Student: The target is a bacterial DUF1858 domain-containing protein.

Its sequence: MITKDTPVEEILQKYDVLIYFLENGVSPFSCAGAFPQSLGKLLEIKKVKDPDAFIDGLNKLIEESTR

The starting antibody Fv, numbered sequentially along each chain: VH: EVQLVESGGGLVQPGGSLRLSCAASGFTSDMYITNWVRQAPGKGLEWVGEILVFRSYETTHYAESVKGRFTISRDDSKNSLYLQMNSLKTEDTAVYYCARRDMVLMTPNGDYEDEFPWGQGTTVTVSS VL: DIVMTQTPLSLSVTPGQPASISCKSSQSLLDDFGFWGLNWVLQKPGQSPQRLIYEVSKRDSGVPDRFSGSGSGTDFTLKISRVEAEDVGVYYCMQERNPLTFGQGTKLEIK

Folding the sequences together gives this model.
């Protein structure tokens, strides 16, 4: 179960979900090449209007792919 | 030790084609951006295009001066990127470099090294 | 594209004297994560470019401490406190907030 405290690196290393991030306008890429923080922090930086909806959609996508 | 090696340059007539290669060795990341940058004789550096790679995902972008004529592709089996150059013009004459930055998401232990190597370049001459 | 404007385009410096190169961008180089996408690249005679400074002021490994970078927003500076003969070449500022773009280059020569 992915939460706001889950590191973005862990999510992207474990699941093939980068496209979901990009389609929702939540690019994890900095011009320095590293994004060091939790999913919640990324969503805050990217000013996502409904972070819980993003996380719920992400968890549903992951559950569907691991079946 | 990381290394990039360009190859495939040569002499070609206007309207012709060439394929340049950028062979990578020593890199451990499966997430990176590689840029093609060129330098015309006696001139400065000019960005040509980029490929962002993350596992099966990739996306490319090109300078307006080459869009529609140049294509970047990859061959993971050879750890190589290609720049296919079509409809070449005399103004495409340059040394072509590849330069790669790994986009390091922090490892679980936080270790990473920020490197931005350039290859040695390969020369393309477009002349009648 | 972000336009990078570099001044001067040429420097002739007596060994041991300081040098300063200015770079101005058409847009802020601060990204959403608080990182600055401004680098300095040196191309020595007959060599490929190599990065010297990243994120405005951080020196790459092996770069002498006589090289220092500074700046913020759209204005950036590279300084060499005491120029040595090995410092000759063309210096470029390079931004990586968007597709890479470069200043025109500053040719540094020994007088």
């Amino acid at each position: 179960m992915i939460t706001k405290d889950t590191p973005v690196e862990e999510i992207l290393q474990k699941y093939d979900v980068l496209i979901y991030f990009l389609e929702n306008g939540v690019s994890p890429f900095s011009c320095a090449g590293a994004f060091p923080q939790s999913l919640g922090k990324l969503l805050e930086i990217k000013k996502v209007k409904d972070p819980d909806a993003f996380i719920d959609g992400l968890n549903k996508l992951i559950e569907e792919s691991t079946r | 030790e990381v290394q990039l090696v360009e190859s495939g340059g040569g002499l070609v007539q206007p309207g012709g084609s060439l394929r340049l290669s950028c062979a990578a060795s020593g890199f451990t990341s499966d997430m990176y951006i590689t840029n093609w940058v060129r330098q015309a004789p006696g001139k400065g550096l000019e960005w040509v295009g980029e490929i962002l790679v993350f596992r099966s995902y990739e996306t490319t972008h090109y300078a307006e001066s080459v869009k529609g004529r140049f294509t970047i592709s990859r061959d993971d089996s050879k750890n190589s990127l290609y720049l296919q150059m079509n409809s070449l013009k005399t103004e495409d004459t340059a040394v072509y470099y590849c330069a790669r930055r790994d986009m390091v998401l922090m490892t679980p232990n936080g270790d990473y090294e920020d490197e931005f190597p350039w290859g040695q370049g390969t020369t393309v001459t477009v002349s009648s | 594209d972000i336009v990078m404007t570099q001044t001067p385009l040429s420097l002739s410096v007596t060994p041991g004297q300081p040098a300063s190169i200015s770079c101005k961008s058409s847009q802020s180089l601060l990204d959403d994560f608080g990182f600055w996408g401004l680098n300095w690249v040196l191309q020595k005679p007959g060599q490929s470019p190599q990065r010297l400074i990243y994120e405005v002021s951080k020196r790459d490994s092996g770069v002498p401490d006589r090289f220092s970078g500074s700046g913020s927003g759209t204005d950036f500076t590279l300084k060499i406190s005491r120029v040595e003969a090995e410092d000759v070449g063309v210096y470029y500022c390079m931004q990586e907030r968007n597709p890479l773009t470069f200043g025109q280059g500053t040719k540094l020569e020994i007088k």

Tutor: Every structure and effect on binding described here is predicted by computation, not measured.

Student: What does VH Y57->L do? The tyrosine rests against target I19 and L22.

Tutor: The calculation has no real preference, so the starting design stays. Leucine keeps I19 but loses L22, and VH M31 leaves target F29, suggesting that neither lost contact is essential.

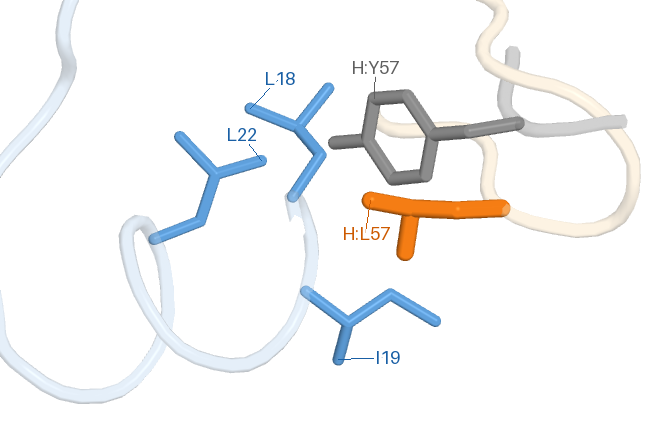
VH Y57->L with target L18, I19 and L22; in close-ups the old side chain is gray, the new one orange and target residues blue. Dashes in these pictures mark polar contacts in a single prediction; some don't hold up in repeat predictions, and the text doesn't count them.

Student: And VH F54->V, where the ring lies against target L18?

Tutor: The modelled interface improves greatly, and this becomes the working design. Valine touches both L18 and F29. VH M31 moves from target F29 to L12, VH R55 meets Y15, and VH S56 hydrogen-bonds to D16. The smaller hydrophobic side chain may let the loop settle closer.

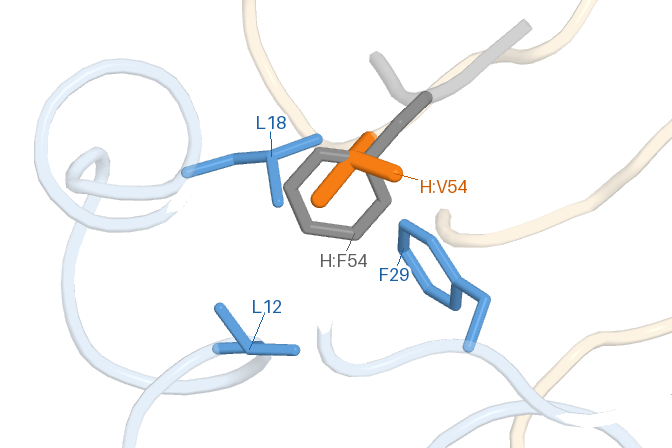
VH F54->V with target L12, L18 and F29.

Student: VL F33 sits among target F29, S30, F35, L42, I45 and K46. What about VL F33->Y?

Tutor: It comes out about level and is not kept. Tyrosine preserves those contacts and adds a hydrogen bond to the target's S27 backbone. That bond may only repay the cost of taking the hydroxyl out of water.

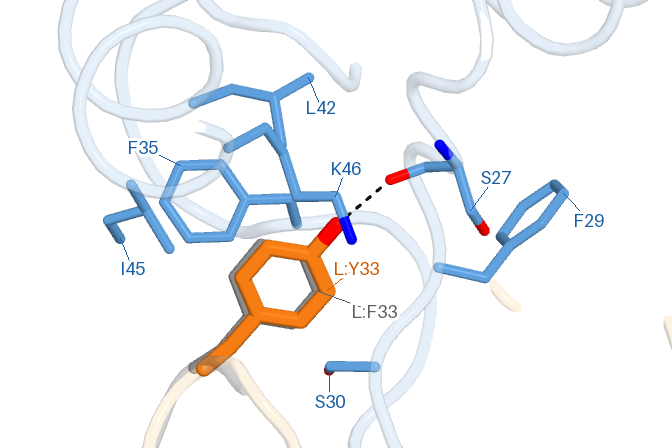
VL F33->Y with target S27, F29, S30, F35, L42, I45 and K46.

Student: How does VH R55->D + VH R101->W fare? R55 hydrogen-bonds to the target's Q13 backbone and touches Y15 and D16; R101 bonds to its C31 backbone and touches A32.

Tutor: The calculation strongly disfavors the pair. The pose shifts, D55 only grazes target I19, and W101 finds no lasting contact. Aspartate may be repelled by target D16 and tryptophan may fit poorly, but this variant cannot separate the effects.

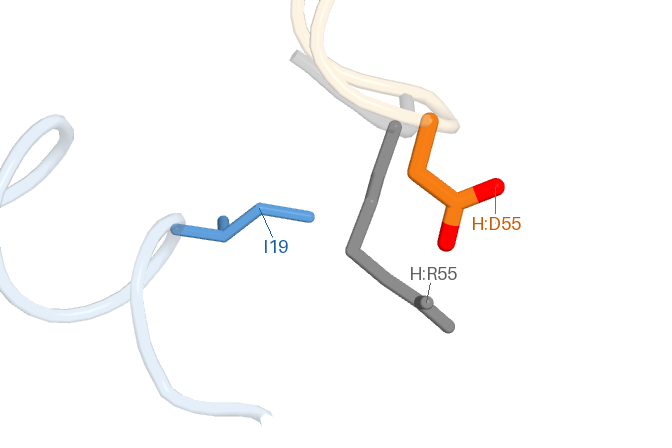
VH R55->D with target I19, the old binder laid onto the new pose.

Student: VL G37 just brushes target C31. What happens with VL G37->D?

Tutor: The modelled interface deteriorates sharply. Aspartate hardly reaches target A32, and contacts rearrange elsewhere: VH L52 loses F29 and VH S56 loses its bond to D16. Perhaps this spot has little room for a side chain, though the local contacts do not establish that.

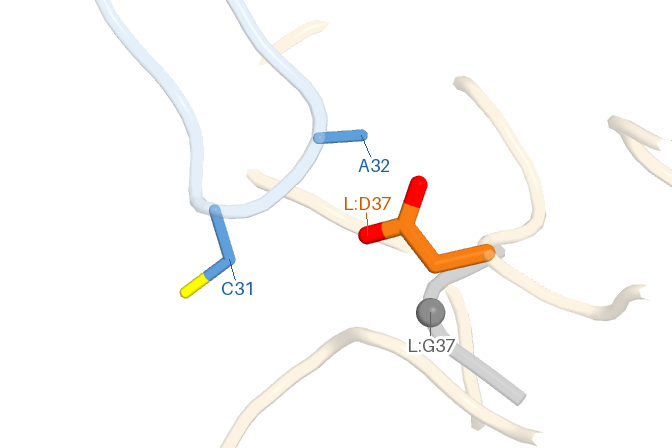
VL G37->D with target C31 and A32.

Student: What about VL D32->Y? The aspartate forms a salt bridge with target K46.

Tutor: It is heavily disfavored, and the calculation cannot place the binder reliably. Tyrosine removes the negative charge and adds bulk, so losing the charge pair is a plausible cause.

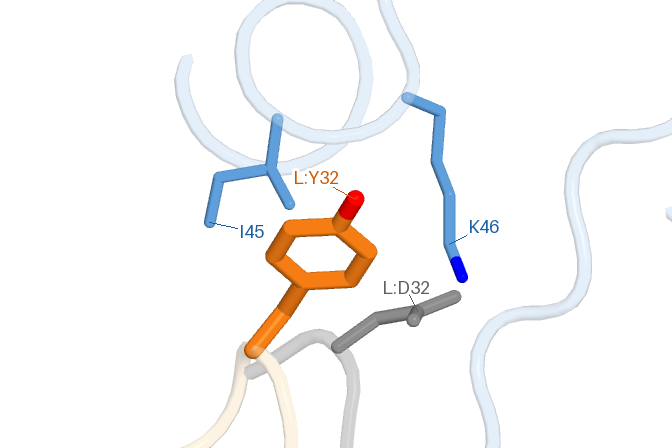
VL D32->Y with target I45 and K46.

Student: And VH T34->M, at a CDR-H1 position with no stable target contact?

Tutor: The modelled interface is essentially unchanged, and threonine stays. Methionine does not engage the target either, which probably explains the indifference.

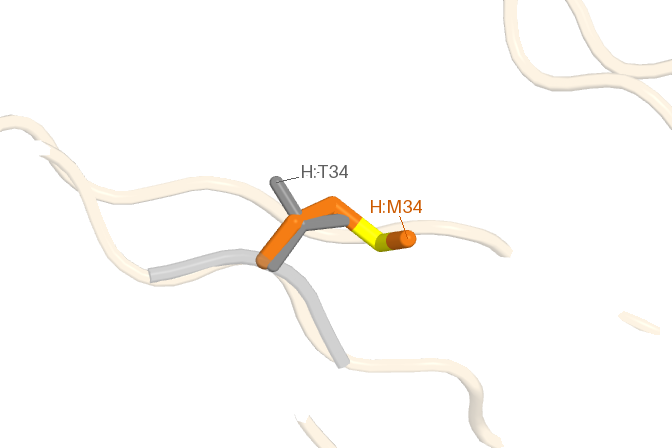
VH T34->M, with no target residue close enough to draw.

Student: What does VH R101->Q do, given the arginine's contacts with target C31 and A32?

Tutor: It makes little difference to the calculation, so arginine remains. Glutamine only skims both residues, which suggests that the positive charge and the hydrogen bond to C31 are dispensable.

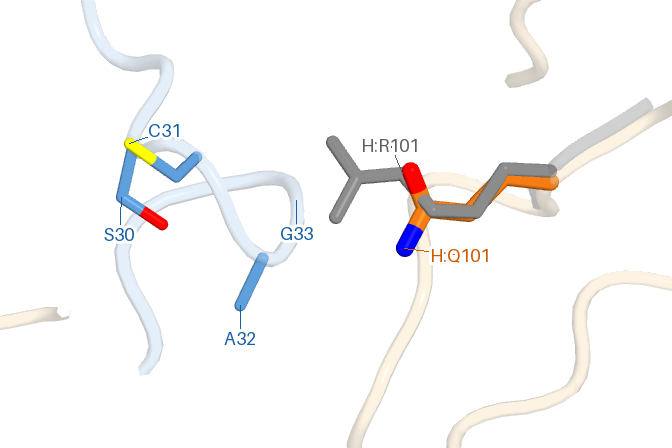
VH R101->Q with target S30, C31, A32 and G33.

Student: VL D31 lies against target S30 and C31 and hydrogen-bonds to the C31 backbone. How does VL D31->V do?

Tutor: The calculation disfavors it by a wide margin, and no dependable pose emerges. Valine's side chain cannot hydrogen-bond, so the binder may have lost a polar anchor on this target loop.

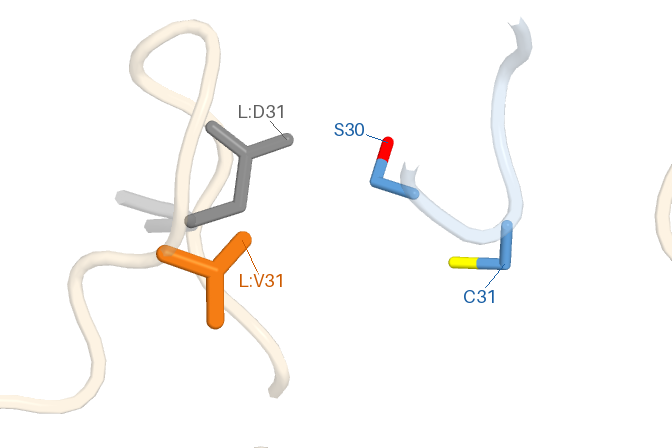
VL D31->V with target S30 and C31.

Student: And VH R101->V + VL D31->M? Both original residues bond to the target's C31 backbone.

Tutor: This variant is strongly disfavored, with its placement uncertain. Neither new side chain can replace those bonds. The preceding variants cast suspicion on losing VL D31, but neither mutation is isolated here.

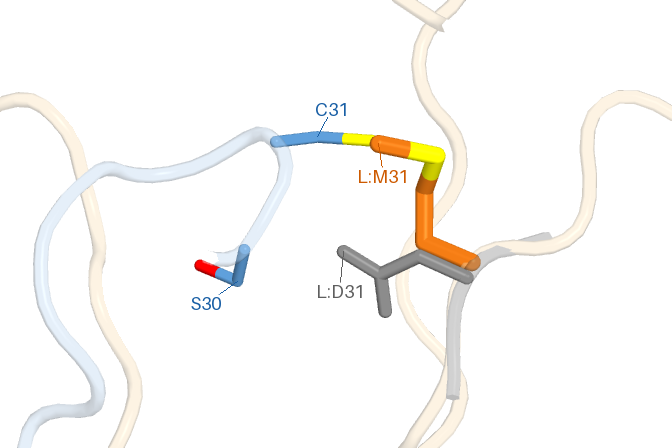
VL D31->M with target S30 and C31, the variant laid onto the earlier design's pose.

Student: What about VH R101->W alone, replacing the arginine beside target C31 and A32?

Tutor: The modelled interface deteriorates badly. Tryptophan holds no steady contact and the pose shifts: VH V54 loses target F29, and VH R55 trades its Q13 bond for a salt bridge with D16. Since glutamine is tolerated, the bulky, rigid ring is the likely problem.

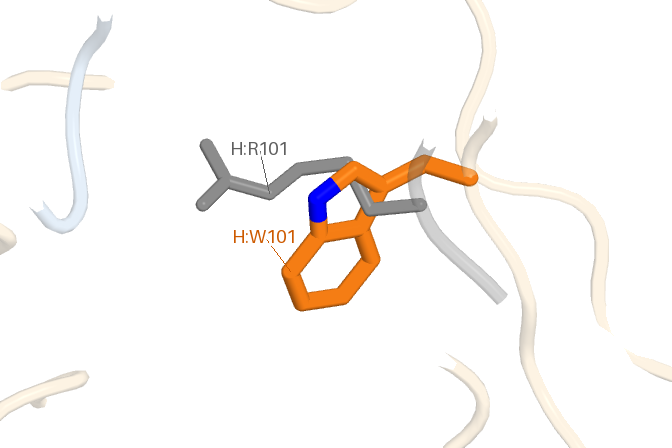
VH R101->W, the old binder laid onto the new pose, with no target residue near enough to draw.

Student: How about VH D30->N + VL E96->S? D30 has no persistent contact, and E96 lightly touches target C31.

Tutor: The calculation favors the pair, and both mutations enter the working design. N30 hydrogen-bonds to the target's Q13 backbone, while S96 still only grazes C31. VH R55 gains a bond to the target's K14 backbone, and VH M31 reaches A34. Asparagine can donate a hydrogen bond where aspartate cannot, and shedding negative charge may help, but neither mutation can be credited alone.

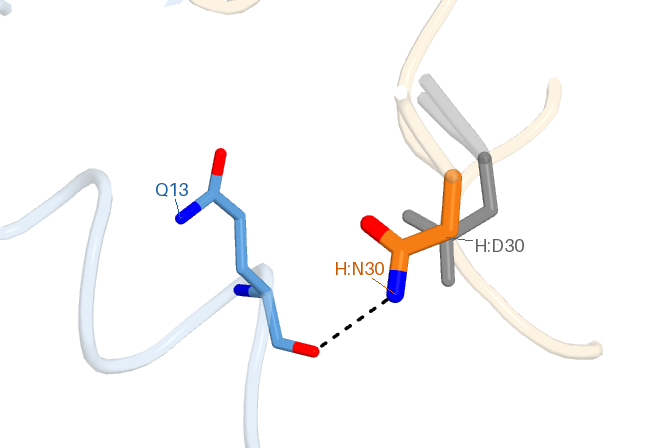
VH D30->N with target Q13.

Student: What of VL D31->L + VL F33->V? D31 holds target S30 and C31, and F33 covers the patch around target F29, F35 and L42.

Tutor: They are heavily disfavored, leaving no trustworthy pose. Removing a polar anchor while shrinking an aromatic contact probably undermines CDR-L1, though each mutation's share is unknown.

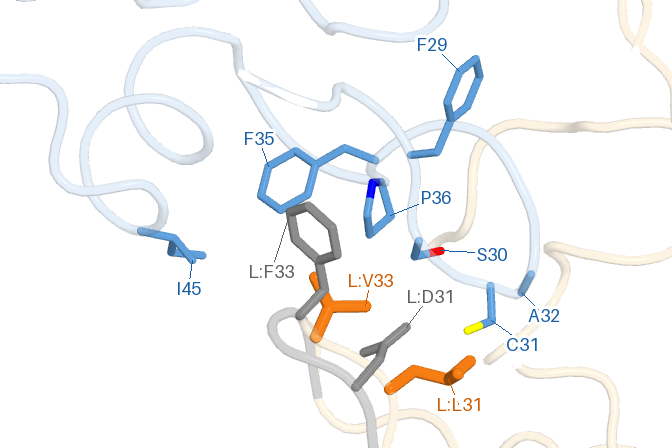
VL D31->L + VL F33->V with target F29, S30, C31, A32, F35, P36 and I45.

Student: VH L105 touches target A32, G33 and P36, and its backbone bonds to E9. What does VH L105->Y do?

Tutor: The modelled interface deteriorates. Tyrosine keeps the backbone bond but loses the packing, and neighboring VH M106 lets go of target E9. Leucine seems to fit this loop surface better than a long, flat ring.

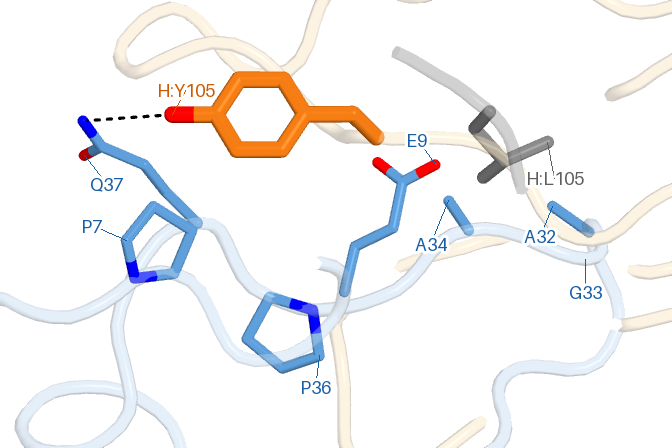
VH L105->Y with target residues including E9, A32, G33 and P36.

Student: And VH S56->K? Serine bonds to target D16 through both backbone and side chain.

Tutor: The calculation rates it about the same, so serine stays. Lysine keeps the backbone bond and leans on D16 without forming a salt bridge. The backbone interaction may be the part that matters.

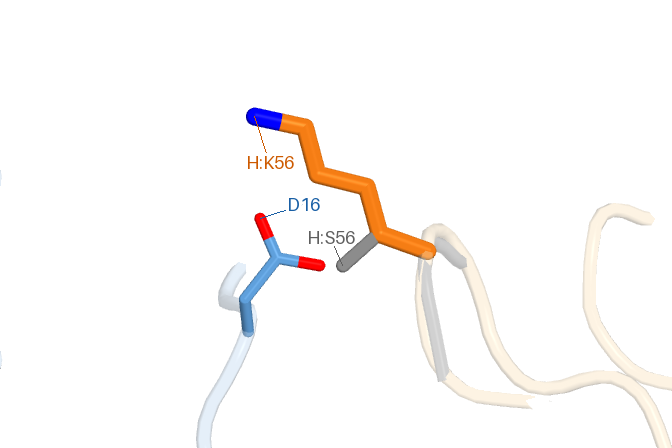
VH S56->K with target D16.

Student: What happens with VL F33->Y + VL G37->P? F33 occupies the target's hydrophobic patch, and G37 scarcely meets its C31.

Tutor: The combination is disfavored by the calculation. Tyrosine again bonds to the target's S27 backbone and proline presses on C31, but VL D31 loses its packing against S30 and VH L52 leaves F29. Tyrosine alone is neutral in an earlier working design, so proline's constraint on the loop is the likelier cause.

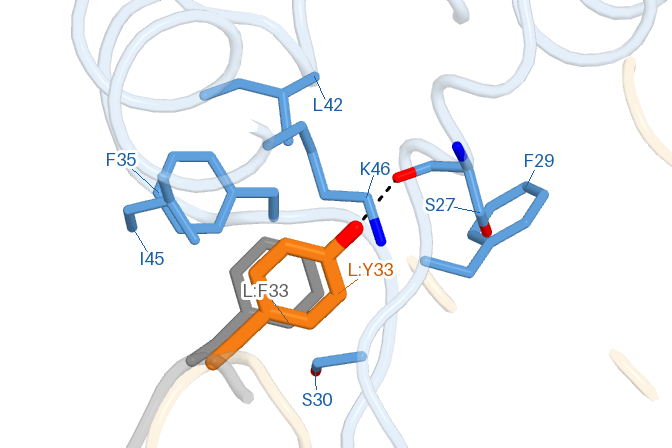
VL F33->Y with target S27, F29, S30, F35, L42, I45 and K46.

Student: And VL F33->D, where the ring contacts that same patch and target K46?

Tutor: The modelled interface suffers a large deterioration. Aspartate makes a salt bridge with K46 and still touches target S30 and F35, but loses F29, L42 and I45. A charge pair apparently cannot replace that hydrophobic burial.

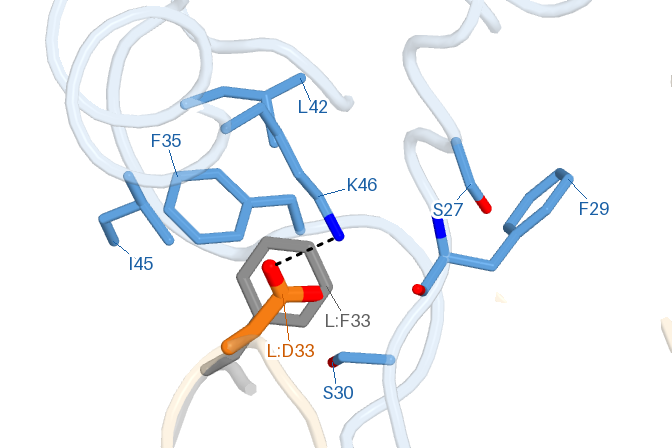
VL F33->D with target S27, F29, S30, F35, L42, I45 and K46.

Student: Which design is best overall?

Tutor: The one carrying VH F54->V + VH D30->N + VL E96->S, which the calculation strongly favors over the start and models with a confident interface.

Its sequence: VH: EVQLVESGGGLVQPGGSLRLSCAASGFTSNMYITNWVRQAPGKGLEWVGEILVVRSYETTHYAESVKGRFTISRDDSKNSLYLQMNSLKTEDTAVYYCARRDMVLMTPNGDYEDEFPWGQGTTVTVSS VL: DIVMTQTPLSLSVTPGQPASISCKSSQSLLDDFGFWGLNWVLQKPGQSPQRLIYEVSKRDSGVPDRFSGSGSGTDFTLKISRVEAEDVGVYYCMQSRNPLTFGQGTKLEIK

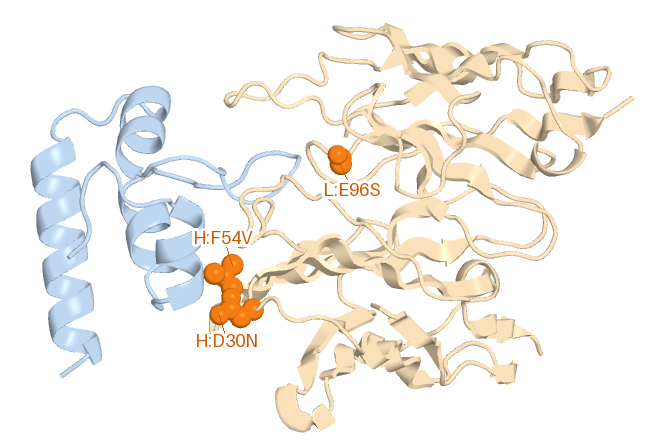
The whole final complex, with the target pale blue, the binder pale orange and side chains that differ from the start as orange spheres.

Student: So what does this target want from a binder?

Tutor: In CDR-L1, the predictions favor an aromatic ring at VL 33, either phenylalanine or tyrosine, against target F29, F35, L42 and I45. They also favor aspartate at VL 31 for the target's C31 backbone, aspartate at VL 32 for K46, and glycine at VL 37.

In VH, they prefer compact valine at 54 against target L18 and F29, and leucine at 105 against A32, G33 and P36. VH R55 engages the target from Q13 to D16, though its contribution is not isolated, and VH N30 and VL S96 are favored as a pair. VH 34, 56 and 57 tolerate the mutations tried, and VH 101 accepts glutamine.

The predictions argue against large rings at VH 54, 101 and 105, hydrophobic replacements for VL D31 and D32, and negative charge at VL 33 or 37.